Side-chain changes in a nanobody designed against a DUF498 protein

The target was a protein containing DUF498.

Target sequence: MIPKSGNRFSDKIMPRQTTNRPDAPHLPRSAPIEAYGNGGFAFAEMSHRGSLLCLPDAIWAWPVTKVGEIDEYSLARVFAAANAIDTLIVGTGTDVWMPPRGLREALRAVHIVLDPMQTGPAIRTYNIMIGERRRVAAALIAVP

Starting nanobody sequence, numbered sequentially: EVQLVESGGGLVQAGGSLRLSCVASGITLSGNPLAWYRQPPGNERDWVATINDVGTYYADSVKGRFTVSRDNAKNTLYLQMNSLEPEDTATYYCWDITNNIWGQGTLVTVSS

Folding the sequences together gives this model.
Amino acid sequence: MIPKSGNRFSDKIMPRQTTNRPDAPHLPRSAPIEAYGNGGFAFAEMSHRGSLLCLPDAIWAWPVTKVGEIDEYSLARVFAAANAIDTLIVGTGTDVWMPPRGLREALRAVHIVLDPMQTGPAIRTYNIMIGERRRVAAALIAVP
Amino acid sequence: EVQLVESGGGLVQAGGSLRLSCVASGITLSGNPLAWYRQPPGNERDWVATINDVGTYYADSVKGRFTVSRDNAKNTLYLQMNSLEPEDTATYYCWDITNNIWGQGTLVTVSS
Repeated sequence: MIPKSGNRFSDKIMPRQTTNRPDAPHLPRSAPIEAYGNGGFAFAEMSHRGSLLCLPDAIWAWPVTKVGEIDEYSLARVFAAANAIDTLIVGTGTDVWMPPRGLREALRAVHIVLDPMQTGPAIRTYNIMIGERRRVAAALIAVP
Repeated sequence: EVQLVESGGGLVQAGGSLRLSCVASGITLSGNPLAWYRQPPGNERDWVATINDVGTYYADSVKGRFTVSRDNAKNTLYLQMNSLEPEDTATYYCWDITNNIWGQGTLVTVSS
């Protein structure tokens, strides 16, 4: 009777929710993203409401909610870790995103291939690539 | 102790020229991809030009008028700006992309 809600992982088996700390990552390593929806993500026995920035050495809260906010400043941690990254997957939520040319050129300058797609496919691609031990990062906008 | 310092900004009439400099201390710029950005009054920071080990790249609005270059011996990045237009009025910032360090900016005002 109740309409299906999105992913209901938070109602039954509840990973511990992260506390947003701007000076510390949620996880000091990479991990696959196990579930998404309801404005958040589950990974490493925890969950996070909001967008995520997944780097080779850490998973961070990402204070980006829409594609217009994706720029060199919101991706500063990607640039800081650029020597460990070959590919940046960007999960754009449900929107189409045309990356600004300056951002494309900056990422190319540090040898990062930019690969935008919707958040669901982005998660699946990211999980495959970290399982293959690829040098990959993901910037994921949360979806309902 | 690591910093980038821009200079060479100022007031210039439309059609004029300026050369901006960005001097690094505490780091070596050689081999690093470097960029110029600008922030017009009341607007977001926009990309202007990039120089890396492959070549130079420019935003369409400045192509043919601006030239980015570097002098590794002086640890300095340059932006030569010719045929300036009032729309070029902005604070100009340099960026060392590898080290993710921005300068403080230098103001360029182009009067009509």

All structures and binding outcomes described here were computed predictions, and none was measured experimentally.

1. The first variant combined Asn52Gln and Val54Asp in the binder's CDR2 and was a better predicted binder than the starting design. The starting nanobody could not be placed reliably on the target, whereas in the variant Gln52 rested against target Ala109 and Asp54 formed a salt bridge with target Arg108. Offering a carboxylate to an arginine plausibly helped to define a binding position, although the effects of the two changes were not separated. This variant became the template, the design on which further changes were made.

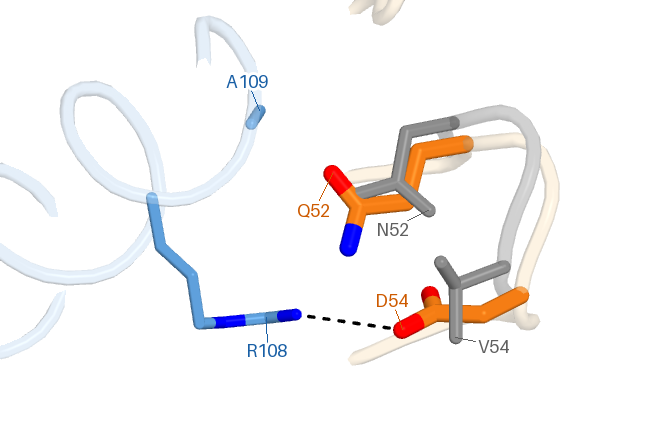
Asn52Gln and Val54Asp are shown with target Arg108 and Ala109, with old side chains in gray, new ones in orange and target residues in blue. Dashes in these pictures mark polar contacts in a single prediction; the discussion ignores those that don't recur across predictions.

2. Leu29Ile, Gly31Asn and Pro33Lys, all in CDR1, were together predicted to be strongly beneficial. Binder positions 29 and 31 had no persistent contact with the target before or after. Pro33 had lain against target Ala109, but Lys33 reached target Ala82 and Val110 and formed a hydrogen bond with Asn83. Lysine appears suited to such a site, since its hydrocarbon stem can cover small nonpolar residues while its amine meets a polar one. The nanobody also moved: its framework Trp47 left target Arg101 and Gly102 for Ala106 and Ala109, and its Thr50 replaced Gln52 in packing against Ala109. All three changes were carried forward.

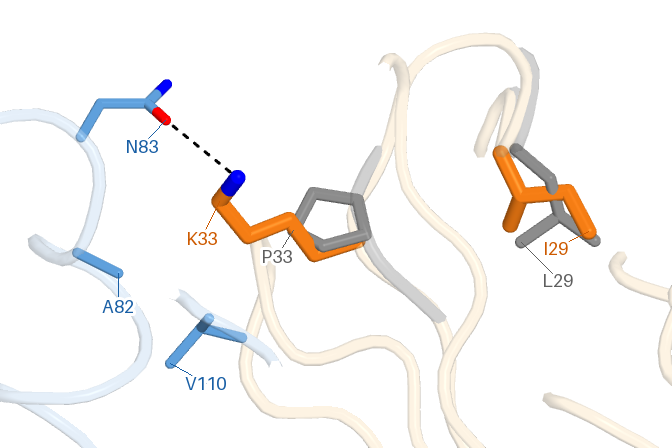
Pro33Lys and Leu29Ile are shown with target Ala82, Asn83 and Val110, with the earlier binder overlaid on the variant's pose.

3. Lys33Ile alone gave a much poorer predicted binder. Where Lys33 had engaged target Ala82, Asn83 and Val110, the variant no longer had a well-defined position on the target. Isoleucine is shorter, is branched near the backbone and has no side-chain hydrogen bond donor, which suggested that nonpolar character alone was insufficient here. The template kept Lys33.

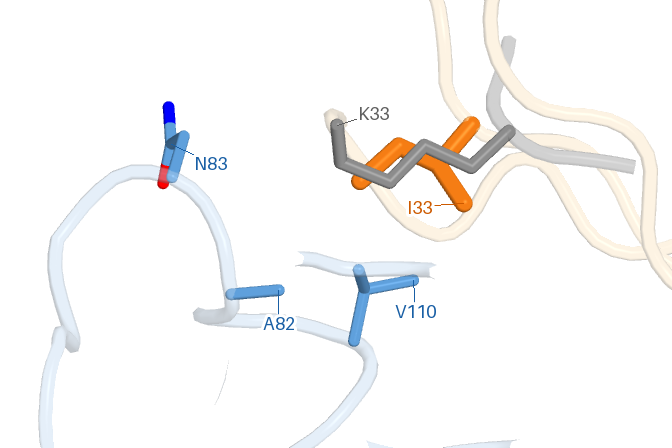
Lys33Ile is shown with target Ala82, Asn83 and Val110.

4. Pairing Lys33Leu with Thr98Asn in CDR3 was predicted to be highly deleterious. In the template, Thr98 only grazed target Ala80, while Lys33 supplied both packing and a hydrogen bond. No reliable complex was obtained for the variant. Leucine, like isoleucine, cannot make the side-chain bond to target Asn83 and was a plausible cause, but a contribution from Thr98Asn could not be excluded. Neither change was kept.

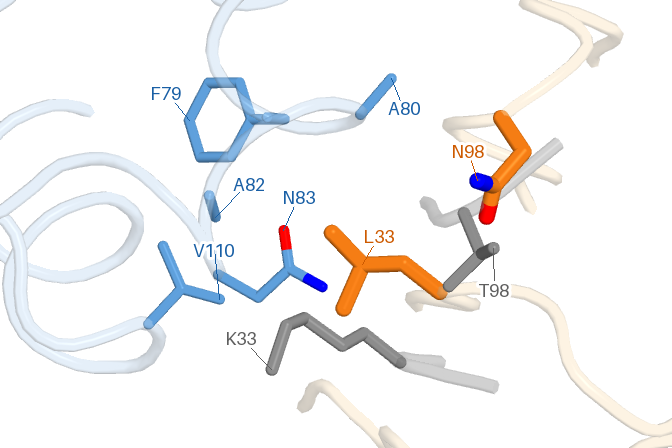
Lys33Leu and Thr98Asn are shown with target Phe79, Ala80, Ala82, Asn83 and Val110.

5. With Asp54Leu in CDR2, the nanobody was a far poorer predicted binder. Since the movement in variant 2, binder Asp54 had lain against target His111 and shared a hydrogen bond with it. With leucine, the placement of the whole nanobody became uncertain. The two side chains branch similarly, so the loss probably reflected removal of the polar, charged group facing the histidine. Asp54 was retained.

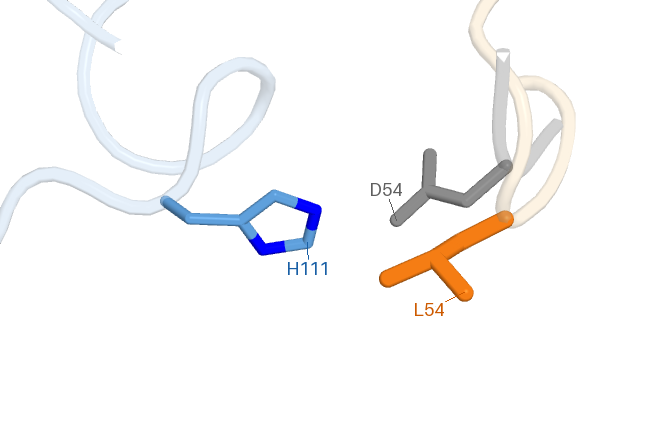
Asp54Leu is shown with target His111.

6. Lys33Arg was predicted to be strongly deleterious. The positive charge was preserved, yet the contacts of binder Lys33 with target Ala82, Asn83 and Val110 gave way to a complex that could not be modelled with confidence. Charge alone therefore did not seem to account for the preference for lysine. The broad, flat guanidinium group may fit poorly where a slender chain and a compact amine are accommodated. The template was unchanged.

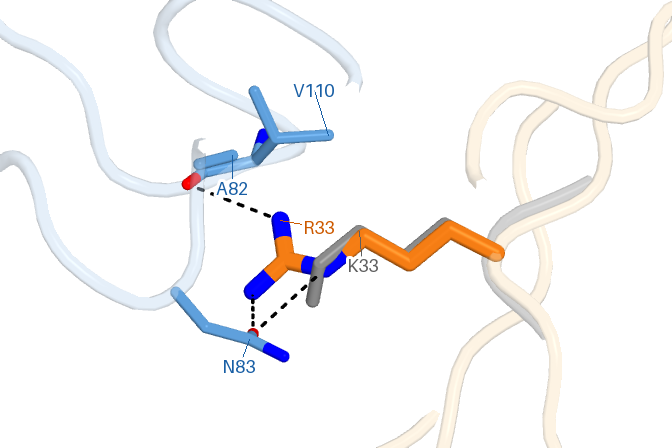
Lys33Arg is shown with target Ala82, Asn83 and Val110.

7. The CDR2 changes Asp54Glu and Tyr57Ile produced a much poorer predicted binder. Glu54 lost the hydrogen bond to target His111 and only brushed Asn83, while Ile57 kept the tyrosine's contact with target Ala109 but not that with His111. Binder Lys33 gave up target Asn83 and Val110 and picked up Ala80, and framework Arg45 lost its hydrogen bond to target Tyr73. New contacts from binder Trp95 to target Ala76 and from binder Asn100 to the backbone of target Tyr73 evidently did not compensate. Either the longer acid or the missing ring could have disturbed the fit around the histidine, and both changes were discarded.

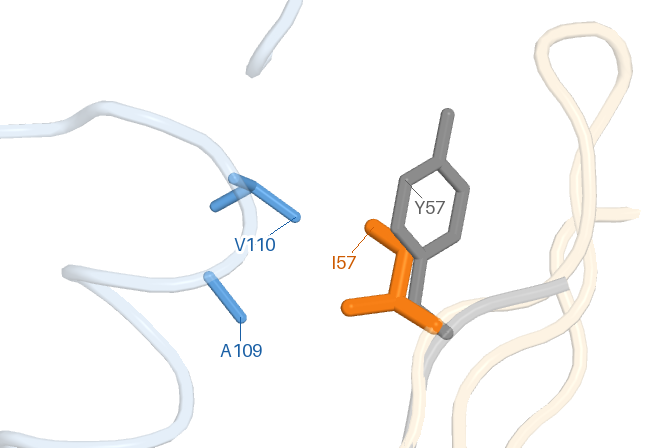
Tyr57Ile is shown with target Ala109 and Val110, with the earlier binder overlaid on the variant's pose.

8. Gln52Asn, which restored the starting residue at this CDR2 position, was predicted to be beneficial. Gln52 had formed hydrogen bonds with the backbone of target Ala109 and with His111, and Asn52 kept only the backbone bond. The contacts thus did not explain the gain, although a shorter, less flexible amide might make that bond at a lower cost in conformational freedom. This variant became the template.

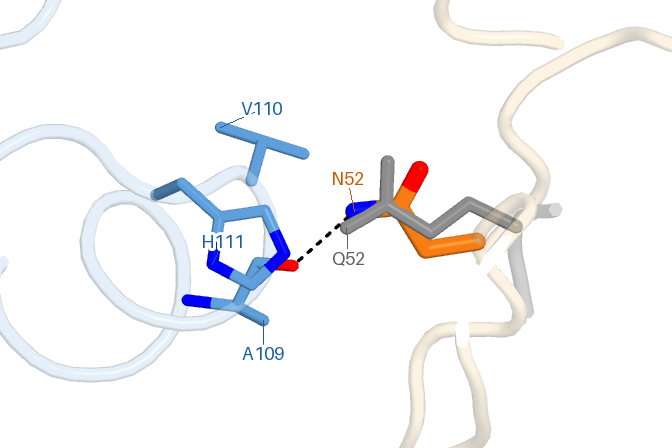
Gln52Asn is shown with target Ala109, Val110 and His111.

9. Introducing Ile97Asn and Asn100Arg into CDR3 made the nanobody a far poorer predicted binder. In the template, Ile97 sat against the ring of target Phe79, and Asn100 made only marginal contact with target Ala76. The variant could not be positioned with any certainty. A polar amide would be a poor substitute for isoleucine beside phenylalanine, and a large charged residue might be awkward near the alanine, but the two effects were not distinguished. Neither change was adopted.

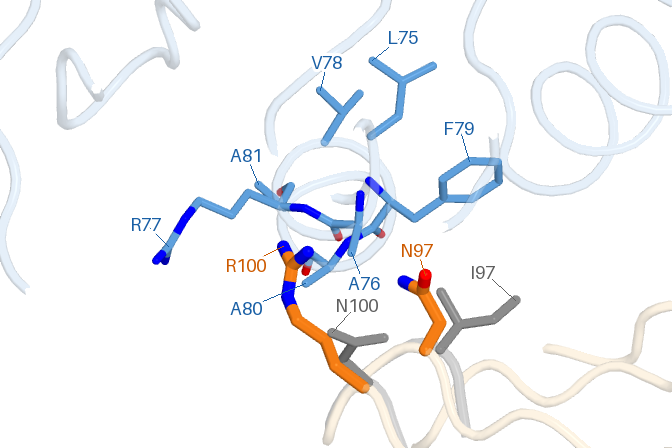
Ile97Asn and Asn100Arg are shown with target Leu75 through Ala81, with the variant overlaid on the template's pose.

10. The single change Tyr57Asn was predicted to be severely deleterious. Binder Tyr57 had covered target Ala109, whereas Asn57 contacted target Glu105 and formed a hydrogen bond with it. The nanobody shifted, so that its Lys33 left target Ala82, Asn83 and Val110 for Ala109, and its Trp47 returned to target Arg101 and Gly102. The large ring probably helped to maintain the orientation in which Lys33 reached its site, a role that the new hydrogen bond did not fill. Tyr57 stayed in the template.

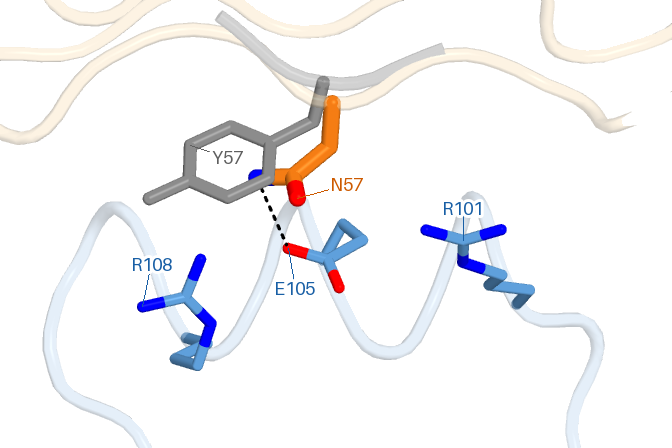
Tyr57Asn is shown with target Arg101, Glu105 and Arg108, with the earlier binder overlaid on the variant's pose.

11. A variant carrying Asp54Phe and Tyr57Glu was a much poorer predicted binder. Phe54 lacked the aspartate's bond to target His111 and made only glancing contact with Asn83. Glu57 still lay against target Ala109, but binder Thr50 and Asn52 both lost their contacts with that alanine, and binder Lys33 lost target Val110. Removing the histidine's polar partner and placing a charge beside a nonpolar surface could each have loosened CDR2. The template remained as it was.

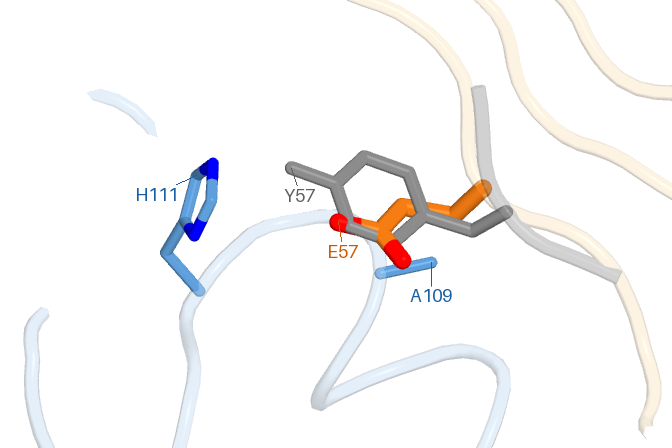
Tyr57Glu is shown with target Ala109 and His111.

12. Thr50Glu, Tyr57His and Ala59Gly, all in CDR2, were jointly predicted to be highly deleterious. Binder Thr50 and Tyr57 had both rested on target Ala109, while Ala59 had lightly touched target Glu105. The variant had no dependable binding geometry. Glutamate may have been too long and too charged for the surface around the alanine, histidine offered a smaller ring, and glycine added flexibility, but no single change could be held responsible. None was carried forward.

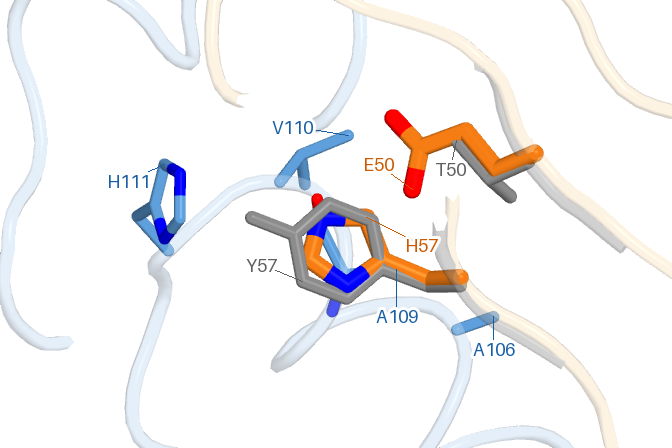
Thr50Glu and Tyr57His are shown with target Ala106, Ala109, Val110 and His111, with the variant overlaid on the template's pose.

13. Asn52Gln with Asn100Thr yielded a poorer predicted binder. Gln52 kept the hydrogen bond to the backbone of target Ala109 and regained the one to His111. In CDR3, Thr100 remained peripheral, skimming target Ala80 as well as Ala76. The result agreed with the preference for asparagine at position 52 seen in variant 8, and again an added hydrogen bond did not bring an improvement, although Thr100 may also have contributed. The template kept both asparagines.

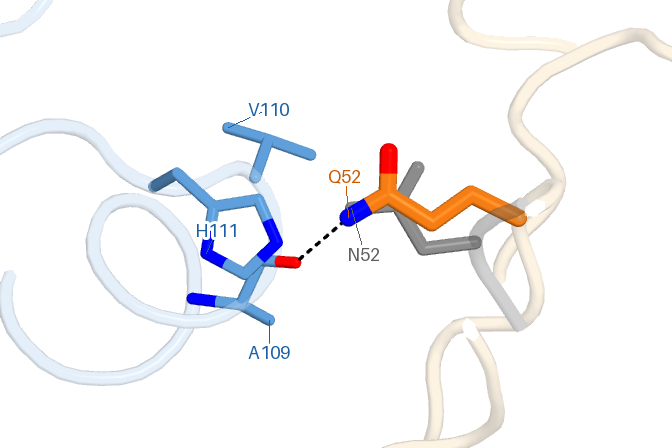
Asn52Gln is shown with target Ala109, Val110 and His111.

14. The combination of Lys33Pro and Asn52Gln was predicted to be strongly deleterious. Both new residues lay against target Ala109, and the arrangement of variant 1 reappeared. Binder Trp47 moved from target Ala106 and Ala109 back to Arg101 and Gly102, binder Thr50 lost Ala109, and binder Asp54 again paired with target Arg108. Because this sequence differed from variant 2 only at position 33, it indicated that the earlier reorientation depended on lysine replacing proline, and that Ile29 and Asn31 were not enough to sustain it. Both changes were dropped.

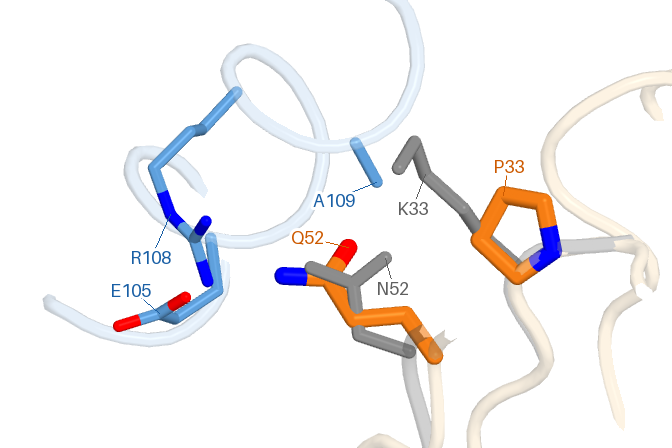
Lys33Pro and Asn52Gln are shown with target Glu105, Arg108 and Ala109, with the earlier binder overlaid on the variant's pose.

15. Asp54Asn alone resulted in a far poorer predicted binder. The template's aspartate had been hydrogen bonded to target His111, whereas the variant found no clearly defined position. Asparagine is almost the same size and can also form hydrogen bonds, so this result, together with Asp54Leu, pointed to a need for the carboxylate itself. Asp54 was kept.

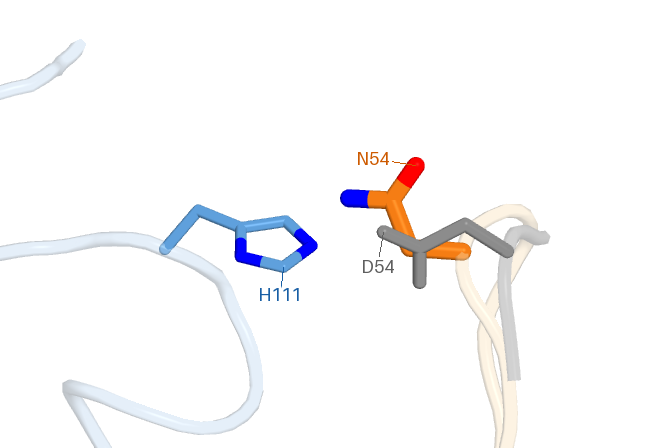
Asp54Asn is shown with target His111, with the variant overlaid on the template's pose.

16. Lys33Leu together with Asp54Val was predicted to be severely deleterious. Leu33 settled against target Phe79 instead of Ala82, Asn83 and Val110, and Val54 made no lasting contact with target His111 or any other target residue. As the nanobody shifted, its Thr50 and Asn52 lost target Ala109, and its framework Asp60 lost a salt bridge with target Arg101. The nonpolar replacements appeared to remove the directional interactions that kept the surfaces aligned, in line with the single changes at both positions. Neither was retained.

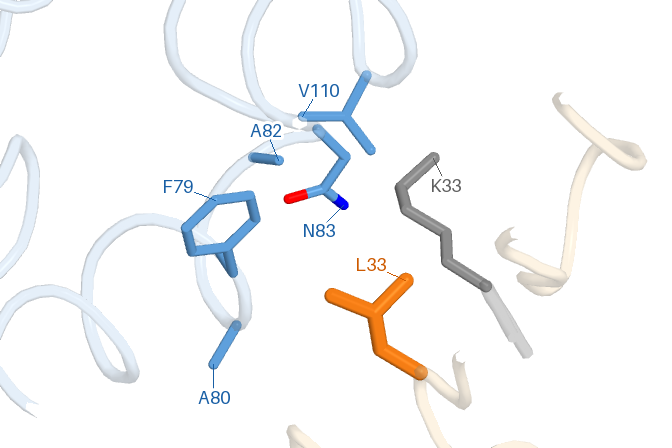
Lys33Leu is shown with target Phe79, Ala80, Ala82, Asn83 and Val110.

The best design overall was variant 8, which differed from the start by Leu29Ile, Gly31Asn, Pro33Lys and Val54Asp. It was a far better predicted binder than the starting nanobody, and its interface was modelled with confidence.

Final nanobody sequence: EVQLVESGGGLVQAGGSLRLSCVASGITISNNKLAWYRQPPGNERDWVATINDDGTYYADSVKGRFTVSRDNAKNTLYLQMNSLEPEDTATYYCWDITNNIWGQGTLVTVSS

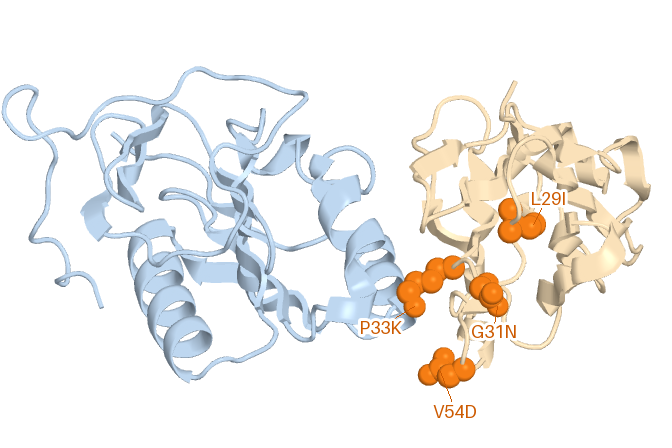
The whole final complex is shown with the target in pale blue, the binder in pale orange and the side chains that differ from the start as orange spheres.

For this target, the predictions favored a binder that covered an alanine-rich helical surface and made closely fitted polar contacts beside it. The clearest preferences were lysine at binder position 33, spanning target Ala82 and Val110 and bonding to Asn83, and the short carboxylate of aspartate at position 54, facing target His111. Around target Ala109, the predictions favored the ring of tyrosine at binder position 57 and asparagine over glutamine at position 52. Binder Thr50 beside that alanine and the nonpolar Ile97 against target Phe79 also appeared worth keeping, although each was only changed alongside other residues.

The rest of the modelled interface was never varied. Binder Trp47 lay across target Glu105, Ala106 and Ala109, binder Asp60 paired with target Arg101 despite the like charge of nearby Glu105, and binder Tyr37, Arg45, Trp95 and Trp102 together covered target Glu72, Tyr73 and Phe79. The predictions argued against nonpolar residues or arginine at binder position 33, uncharged residues at 54 and a small polar residue at 57. Neither a chemically similar replacement nor an extra hydrogen bond was a dependable route to better predicted binding.